# Designing an antibody against phosphatidylserine decarboxylase

A lysine held between two antibody glutamates stood out on a mostly helical site of the target, phosphatidylserine decarboxylase.

Target sequence: MTSDLDLAFKEAFSSISELNEAVAPDIMLKFYAYYKQATFGSTFPFDVKLDVRNAFKINAWMQLKNMSAKQAKKEYIKLAMIVLKAKIK

Starting antibody Fv: VH: EVQLVQSGAEVKKPGSSVKVSCKASGGDFEILVISWVRQAPGQGLEWMGGIEPLLDEINYAQKFQGRVTITADESTSTAYMELSSLRSEDTAVYYCARRNPILGYLDIWGQGTLVTVSS VL: NFMLTQPHSVSESPGKTVTISCTRSSGSIGSNYFYWYQQRPGSAPTTVIYRDNKRPSGVPDRFSGSIDSSSNSASLTISGLKTEDEADYYCQSVEIRTIYLVFGGGTKLTVL

This is the structural model for those sequences.
Amino acid sequence: MTSDLDLAFKEAFSSISELNEAVAPDIMLKFYAYYKQATFGSTFPFDVKLDVRNAFKINAWMQLKNMSAKQAKKEYIKLAMIVLKAKIK
Amino acid sequence: EVQLVQSGAEVKKPGSSVKVSCKASGGDFEILVISWVRQAPGQGLEWMGGIEPLLDEINYAQKFQGRVTITADESTSTAYMELSSLRSEDTAVYYCARRNPILGYLDIWGQGTLVTVSS
Amino acid sequence: NFMLTQPHSVSESPGKTVTISCTRSSGSIGSNYFYWYQQRPGSAPTTVIYRDNKRPSGVPDRFSGSIDSSSNSASLTISGLKTEDEADYYCQSVEIRTIYLVFGGGTKLTVL
Repeated sequence: MTSDLDLAFKEAFSSISELNEAVAPDIMLKFYAYYKQATFGSTFPFDVKLDVRNAFKINAWMQLKNMSAKQAKKEYIKLAMIVLKAKIK
Repeated sequence: EVQLVQSGAEVKKPGSSVKVSCKASGGDFEILVISWVRQAPGQGLEWMGGIEPLLDEINYAQKFQGRVTITADESTSTAYMELSSLRSEDTAVYYCARRNPILGYLDIWGQGTLVTVSS
Repeated sequence: NFMLTQPHSVSESPGKTVTISCTRSSGSIGSNYFYWYQQRPGSAPTTVIYRDNKRPSGVPDRFSGSIDSSSNSASLTISGLKTEDEADYYCQSVEIRTIYLVFGGGTKLTVL
């Protein structure tokens, strides 16, 4: 059963992924973290080698520790609404 | 599946107010974006305003600024539109519609509420 | 602010193709996304095209949308016309930075 929240989350992810315009790296990092928390919870990797770029991603995700999947989806959607409002076609 | 059910038709006198309700079912009210659109007999669609609870925003078309009040009650999953100082030209069908929060179009419409303003 | 102008009516025979125009009065047509709604008598509108040229699920592929920068207009094209396509059609624009909605005046499509 797909909820209204889940559909909006999928639509947000697709719309952000299809953007042709650049989005600031710190904003994209937030999208990454909310997506990972919404999809995988707090299952942070422990045994992988990290370069500097991956370290920033994992750290951003870890800052969302214990955020529920529902809340992470809402934050992703909220950020997507703000970003899409700021873009001019 | 989200559905929008509006309150019934009303007959109003000039100078009075009307408050139309729009009850949402089958969705997460917090992410619901509701627009109000009216249509006078034989005329086109006219946007009045909308409410976005997640962003805590309410916006009104300039034509209706000062006469329209849009509110929402999360506990009952109901949005409201109140139009004051009614005139005969306010006779119309009033629609609530969900604006898709991401894709931006009005994808779910209520059944409409006929408001007739006559003396 | 801008206005959207549509022809008042268009007509065409079953099986043929019709194009309904929507002309933007000021500023570039490409500045904002366009949407198209179908409304049958006594019913609420339904969406047939969103974000210029995309179809919601359940809308037949004989409905298509396009943008023409040279005429500063959006167009709804309906091919293989059926009698059930007889309806009023509205274009609408949305500025993404605001939620201000602008509707065209509507076009009555008659299928003869």

That lysine was Lys85. Antibody residues carry the label HC (heavy chain) or LC (light chain), numbered sequentially along each chain; unlabelled residues belong to the target. All structures and effects below were predicted computationally, and none was tested experimentally.

## HC G27K and I102L

HC Gly27 grazed Asp4, and HC Ile102 packed against Glu11 and Ala12. With both replaced, predicted affinity was much lower. No reliable binding mode emerged, so neither mutation could be singled out.

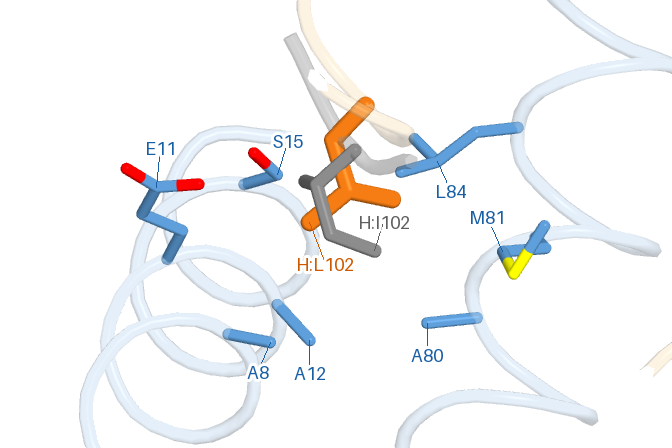
HC I102L near Glu11 and Ala12, with the old side chain gray, the new one orange and target residues blue. In every panel, a dashed line is a polar contact in that particular model; only those that persist from model to model count as bonds in the text.

## HC G26R, E52K and I102W; LC R97L

HC Glu52 formed a salt bridge with Lys85, and HC Ile102 lay against Glu11 and Ala12. HC Gly26 brushed Asp4, while LC Arg97 brushed Lys85, Ala86 and Ile88. The combination was predicted to be strongly deleterious, and the complex was uncertain. Repulsion between lysines and crowding by tryptophan were both plausible causes.

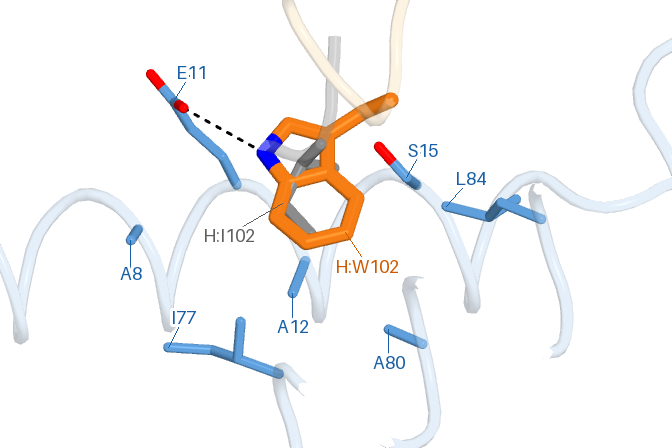
HC I102W near Glu11, Ala12 and Leu84.

## HC G27Y; LC G30Y, R51L and D52Q

LC Asp52 paired with Lys89, while HC Gly27, LC Gly30 and LC Arg51 lightly touched Asp4, Lys89 and Ser15, respectively. This candidate had lower predicted affinity. HC Tyr27 packed against Asp4, but no new LC residue held a contact, and LC Tyr33 shifted from Lys89 to Ile88. Releasing Lys89 may have outweighed the added packing.

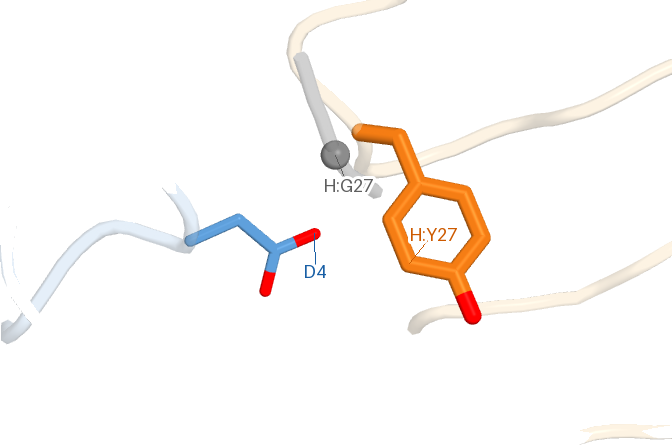
HC G27Y beside Asp4.

## HC E52H

Here only HC Glu52, a salt-bridge partner of Lys85, changed. Predicted affinity was far lower, and the antibody could not be placed confidently. Histidine is mostly neutral, so the position probably needed a negative charge within reach of the lysine.

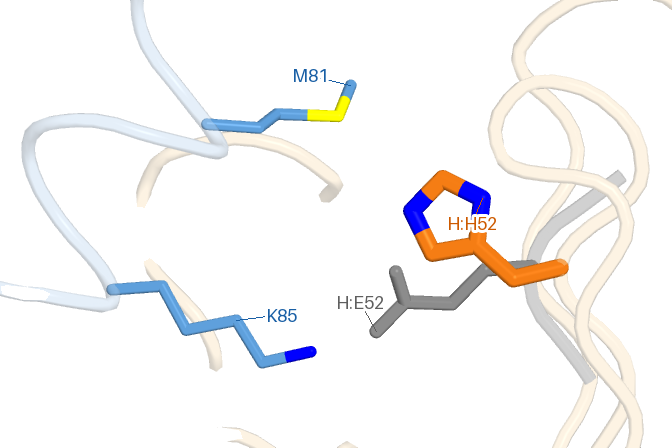
HC E52H near Met81 and Lys85.

## HC E30D and L54W; LC Y33F and D52L

HC Glu30 both packed and paired with Lys74, HC Leu54 rested on Lys78, and LC Tyr33 and LC Asp52 held Lys89. The mutations were predicted to be deleterious.

HC Trp54 spread over Lys78, Met81 and Ile82, while HC Ile31 left Asp4 and Leu5 for Lys78. The shorter HC Asp30 kept only its salt bridge. LC Phe33 moved to Ile88, and LC Leu52 lost Lys89. The larger ring apparently did not repay these losses.

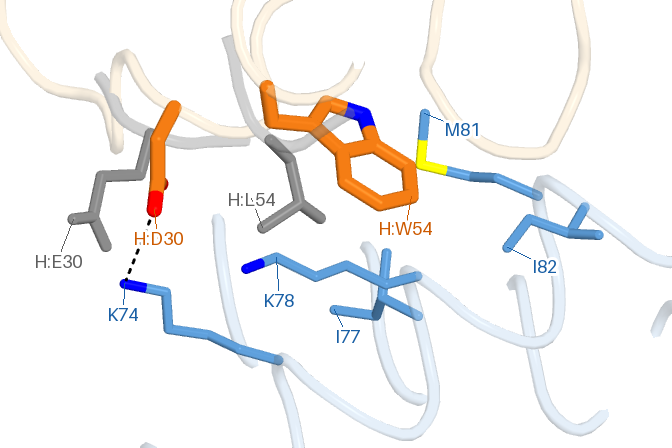
HC L54W and E30D with Lys74, Lys78, Met81 and Ile82.

## HC G27H, D28W, I102V and L103Y

HC Gly27 skimmed Asp4, HC Asp28 paired with Lys74, and HC Ile102 and HC Leu103 covered Glu11, the former also reaching Ala12. Predicted affinity fell far below that of the parent sequence. Without a trustworthy complex, contacts could not explain the drop.

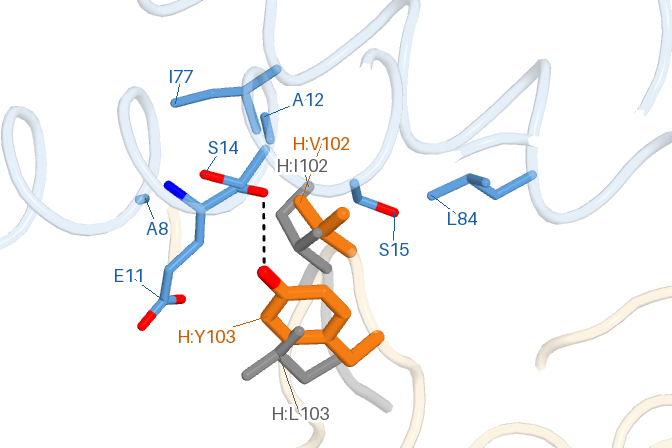
HC I102V and L103Y near Glu11, Ala12 and Ser15.

## HC E52D, N100K and I102Y; LC G30Q

HC Glu52 paired with Lys85, HC Asn100 hydrogen-bonded to Glu11, HC Ile102 met Glu11 and Ala12, and LC Gly30 grazed Lys89. This set was predicted to be highly deleterious and gave no dependable structure. Aspartate kept the charge but might have fallen short of Lys85, although the other mutations could equally have been responsible.

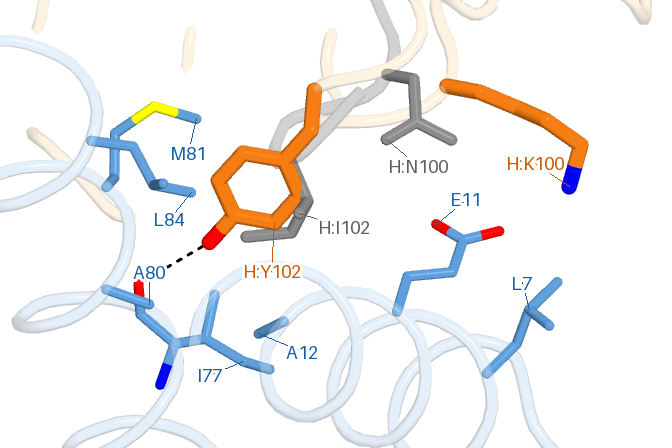
HC I102Y and N100K near Glu11, Ala12 and Met81.

## LC I96R

LC Ile96, in the third light-chain binding loop, had no lasting target contact. Predicted affinity was higher with arginine, and this candidate became the parent sequence. LC Arg96 only brushed Lys85 and Ile88, too little to explain the gain.

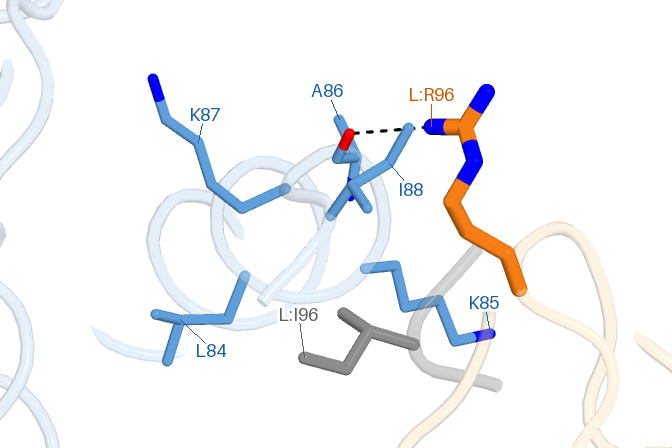
LC I96R near Lys85 and Ile88.

## HC D28T and L32F

HC Asp28 formed a salt bridge with Lys74, whereas HC Leu32 held no contact. The pair was predicted to be beneficial and was carried forward.

HC Thr28 hydrogen-bonded to Asp4 through both backbone and side chain. HC Phe32 touched Asp4 lightly, and HC Val2 lost its packing there. A neutral hydroxyl probably suited the acidic Asp4 better than another carboxylate, though neither mutation was tried alone.

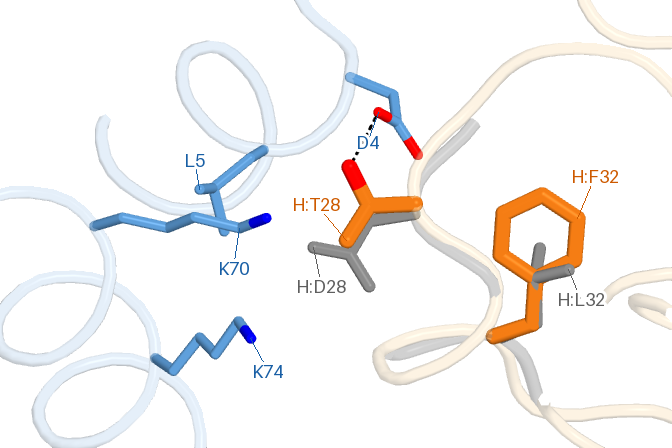
HC D28T and L32F with Asp4, Leu5 and Lys74.

## HC E30D, F32Y, E57T and I58T

HC Glu30 engaged Lys74, HC Phe32 grazed Asp4, HC Glu57 paired with Lys85, and HC Ile58 had no stable partner. Predicted affinity was lower than for the parent sequence.

HC Tyr32 packed against Asp4, and HC Ile31 and HC Pro101 gained packing. However, HC Asp30 again kept only its salt bridge, HC Thr58 stayed unengaged, and both HC Thr57 and HC Leu55 lost Lys85. A looser hold on these lysines was a likely cost.

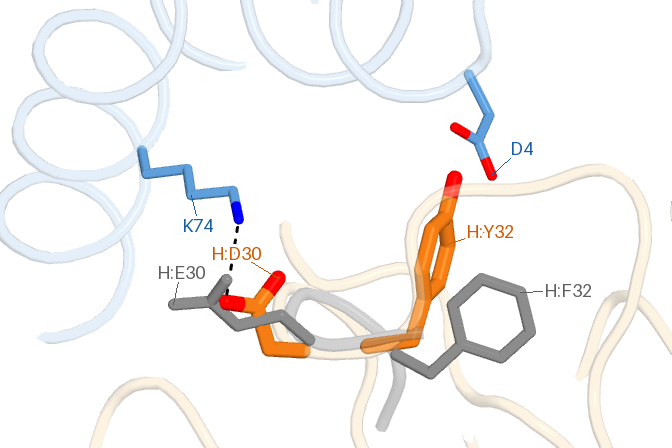
HC E30D and F32Y with Asp4 and Lys74.

## LC S31N

LC Ser31 made glancing contact with Ile88 and Lys89. The mutation was predicted to be neutral and was not kept. Asparagine touched the same residues just as lightly, suggesting that either small polar side chain fitted this edge.

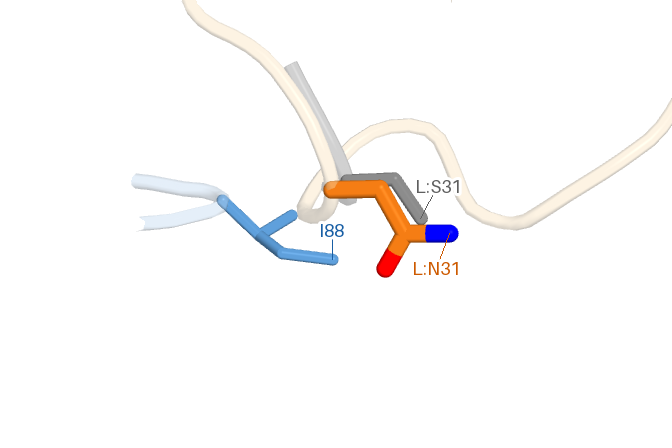
LC S31N beside Ile88.

## HC V33P and G104L; LC R96D and I99S

HC Val33 brushed Met81, while HC Gly104, LC Arg96 and LC Ile99 had no persistent contacts in the parent sequence. The candidate showed higher predicted affinity, and all four mutations were retained.

HC Pro33 still brushed Met81, LC Ser99 grazed Lys85, and the other two remained unengaged. New packing appeared elsewhere: HC Ile31 on Lys74, HC Phe32 on Asp4 and HC Pro101 on Ile77. The mutations may therefore have acted indirectly, by adjusting loop shape.

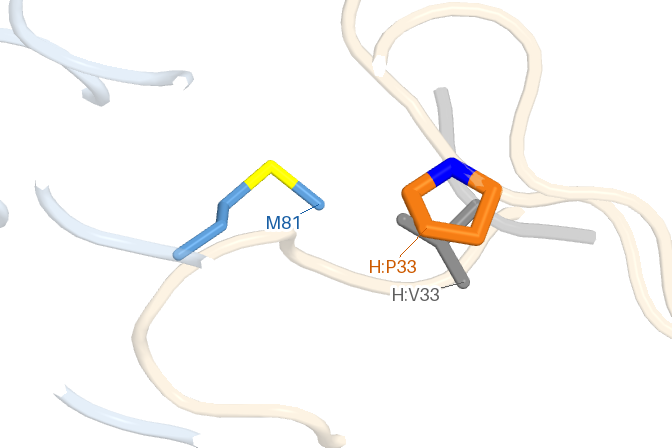
HC V33P beside Met81.

## LC P56A

LC Pro56 did not engage the target. Predicted affinity was essentially unchanged, so the parent sequence stayed. Alanine made no stable contact either, consistent with a position outside the interface.

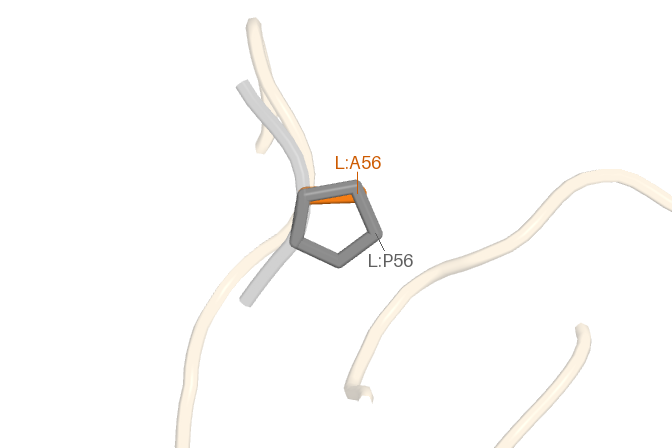
LC P56A, with no target residue close enough to draw.

## HC T28D and L103Y; LC R97K and S99P

HC Thr28 hydrogen-bonded to Asp4, HC Leu103 lay against Glu11, and LC Arg97 and LC Ser99 skimmed Lys85. Together, the mutations were predicted to be strongly deleterious.

HC Tyr103 added hydrogen bonds to Ser15 and the Glu11 backbone, LC Lys97 packed against Ile88, and LC Pro99 still skimmed Lys85. Yet HC Asp28 left Asp4 to pair with Lys70, and HC Glu52 lost Lys85. Those losses probably outweighed the additions.

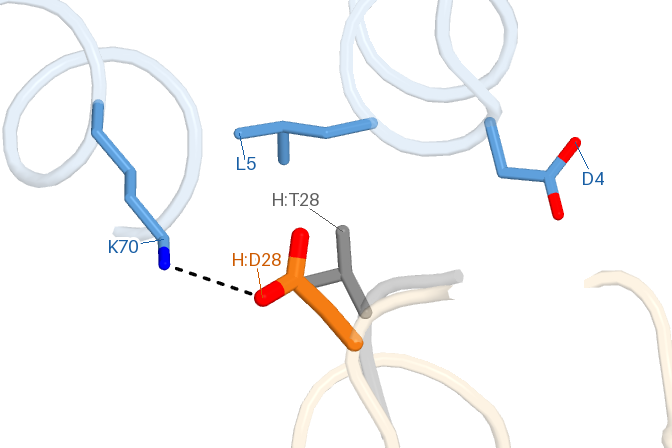
HC T28D with Asp4, Leu5 and Lys70.

## HC R98Y; LC G30D

HC Arg98 formed a salt bridge with Asp4, and LC Gly30 grazed Lys89. Much lower predicted affinity followed.

HC Tyr98 packed against and hydrogen-bonded to Asp4, while LC Asp30 brushed Lys87. HC Thr28 traded its earlier Asp4 bonds for one between backbones, and HC Glu30 lost its packing on Lys74. Removing the positive charge beside Asp4 was a plausible cause, though it was not isolated.

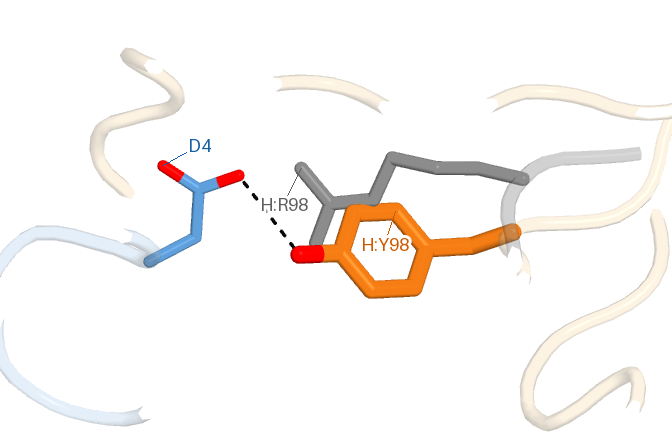
HC R98Y beside Asp4.

## The final design

The best design carried HC D28T, L32F, V33P and G104L with LC I96D and I99S. Its predicted affinity was far higher than at the start, and its interface was modelled with confidence.

Final sequence: VH: EVQLVQSGAEVKKPGSSVKVSCKASGGTFEIFPISWVRQAPGQGLEWMGGIEPLLDEINYAQKFQGRVTITADESTSTAYMELSSLRSEDTAVYYCARRNPILLYLDIWGQGTLVTVSS VL: NFMLTQPHSVSESPGKTVTISCTRSSGSIGSNYFYWYQQRPGSAPTTVIYRDNKRPSGVPDRFSGSIDSSSNSASLTISGLKTEDEADYYCQSVEDRTSYLVFGGGTKLTVL

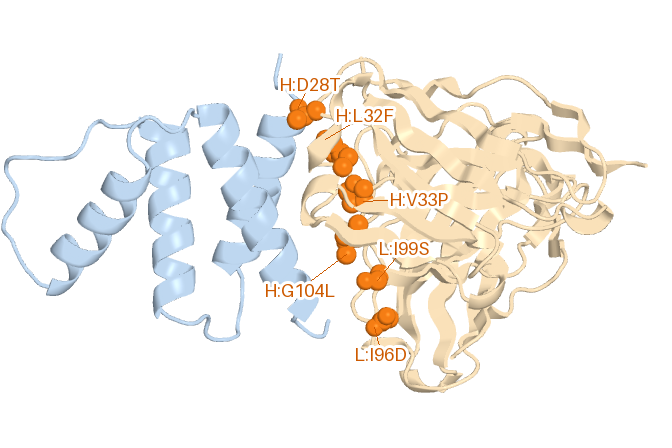
The final complex, with the target pale blue, the antibody pale orange and side chains that differ from the start as orange spheres.

## What this target wanted

The predictions favored acidic partners for the target's lysines: HC Glu52 and HC Glu57 for Lys85, HC Glu30 for Lys74, and LC Asp52 for Lys89. Of these, only HC Glu52 was probed alone. Around Asp4, they favored the positive charge of HC Arg98, the hydroxyl of HC Thr28 and the ring of HC Phe32.

Nonpolar side chains covered the helices: HC Ile31 on Leu5, HC Leu54 on Lys78, HC Leu55 and HC Pro101 around Met81, and HC Ile102 on Glu11, Ala12 and Leu84. Every candidate that replaced HC Ile102 fared far worse, although each carried other mutations.

The predictions argued against shortening the interface glutamates or trading the remaining salt bridges for aromatic packing. Extra contacts did not rescue candidates that lost those charge pairs.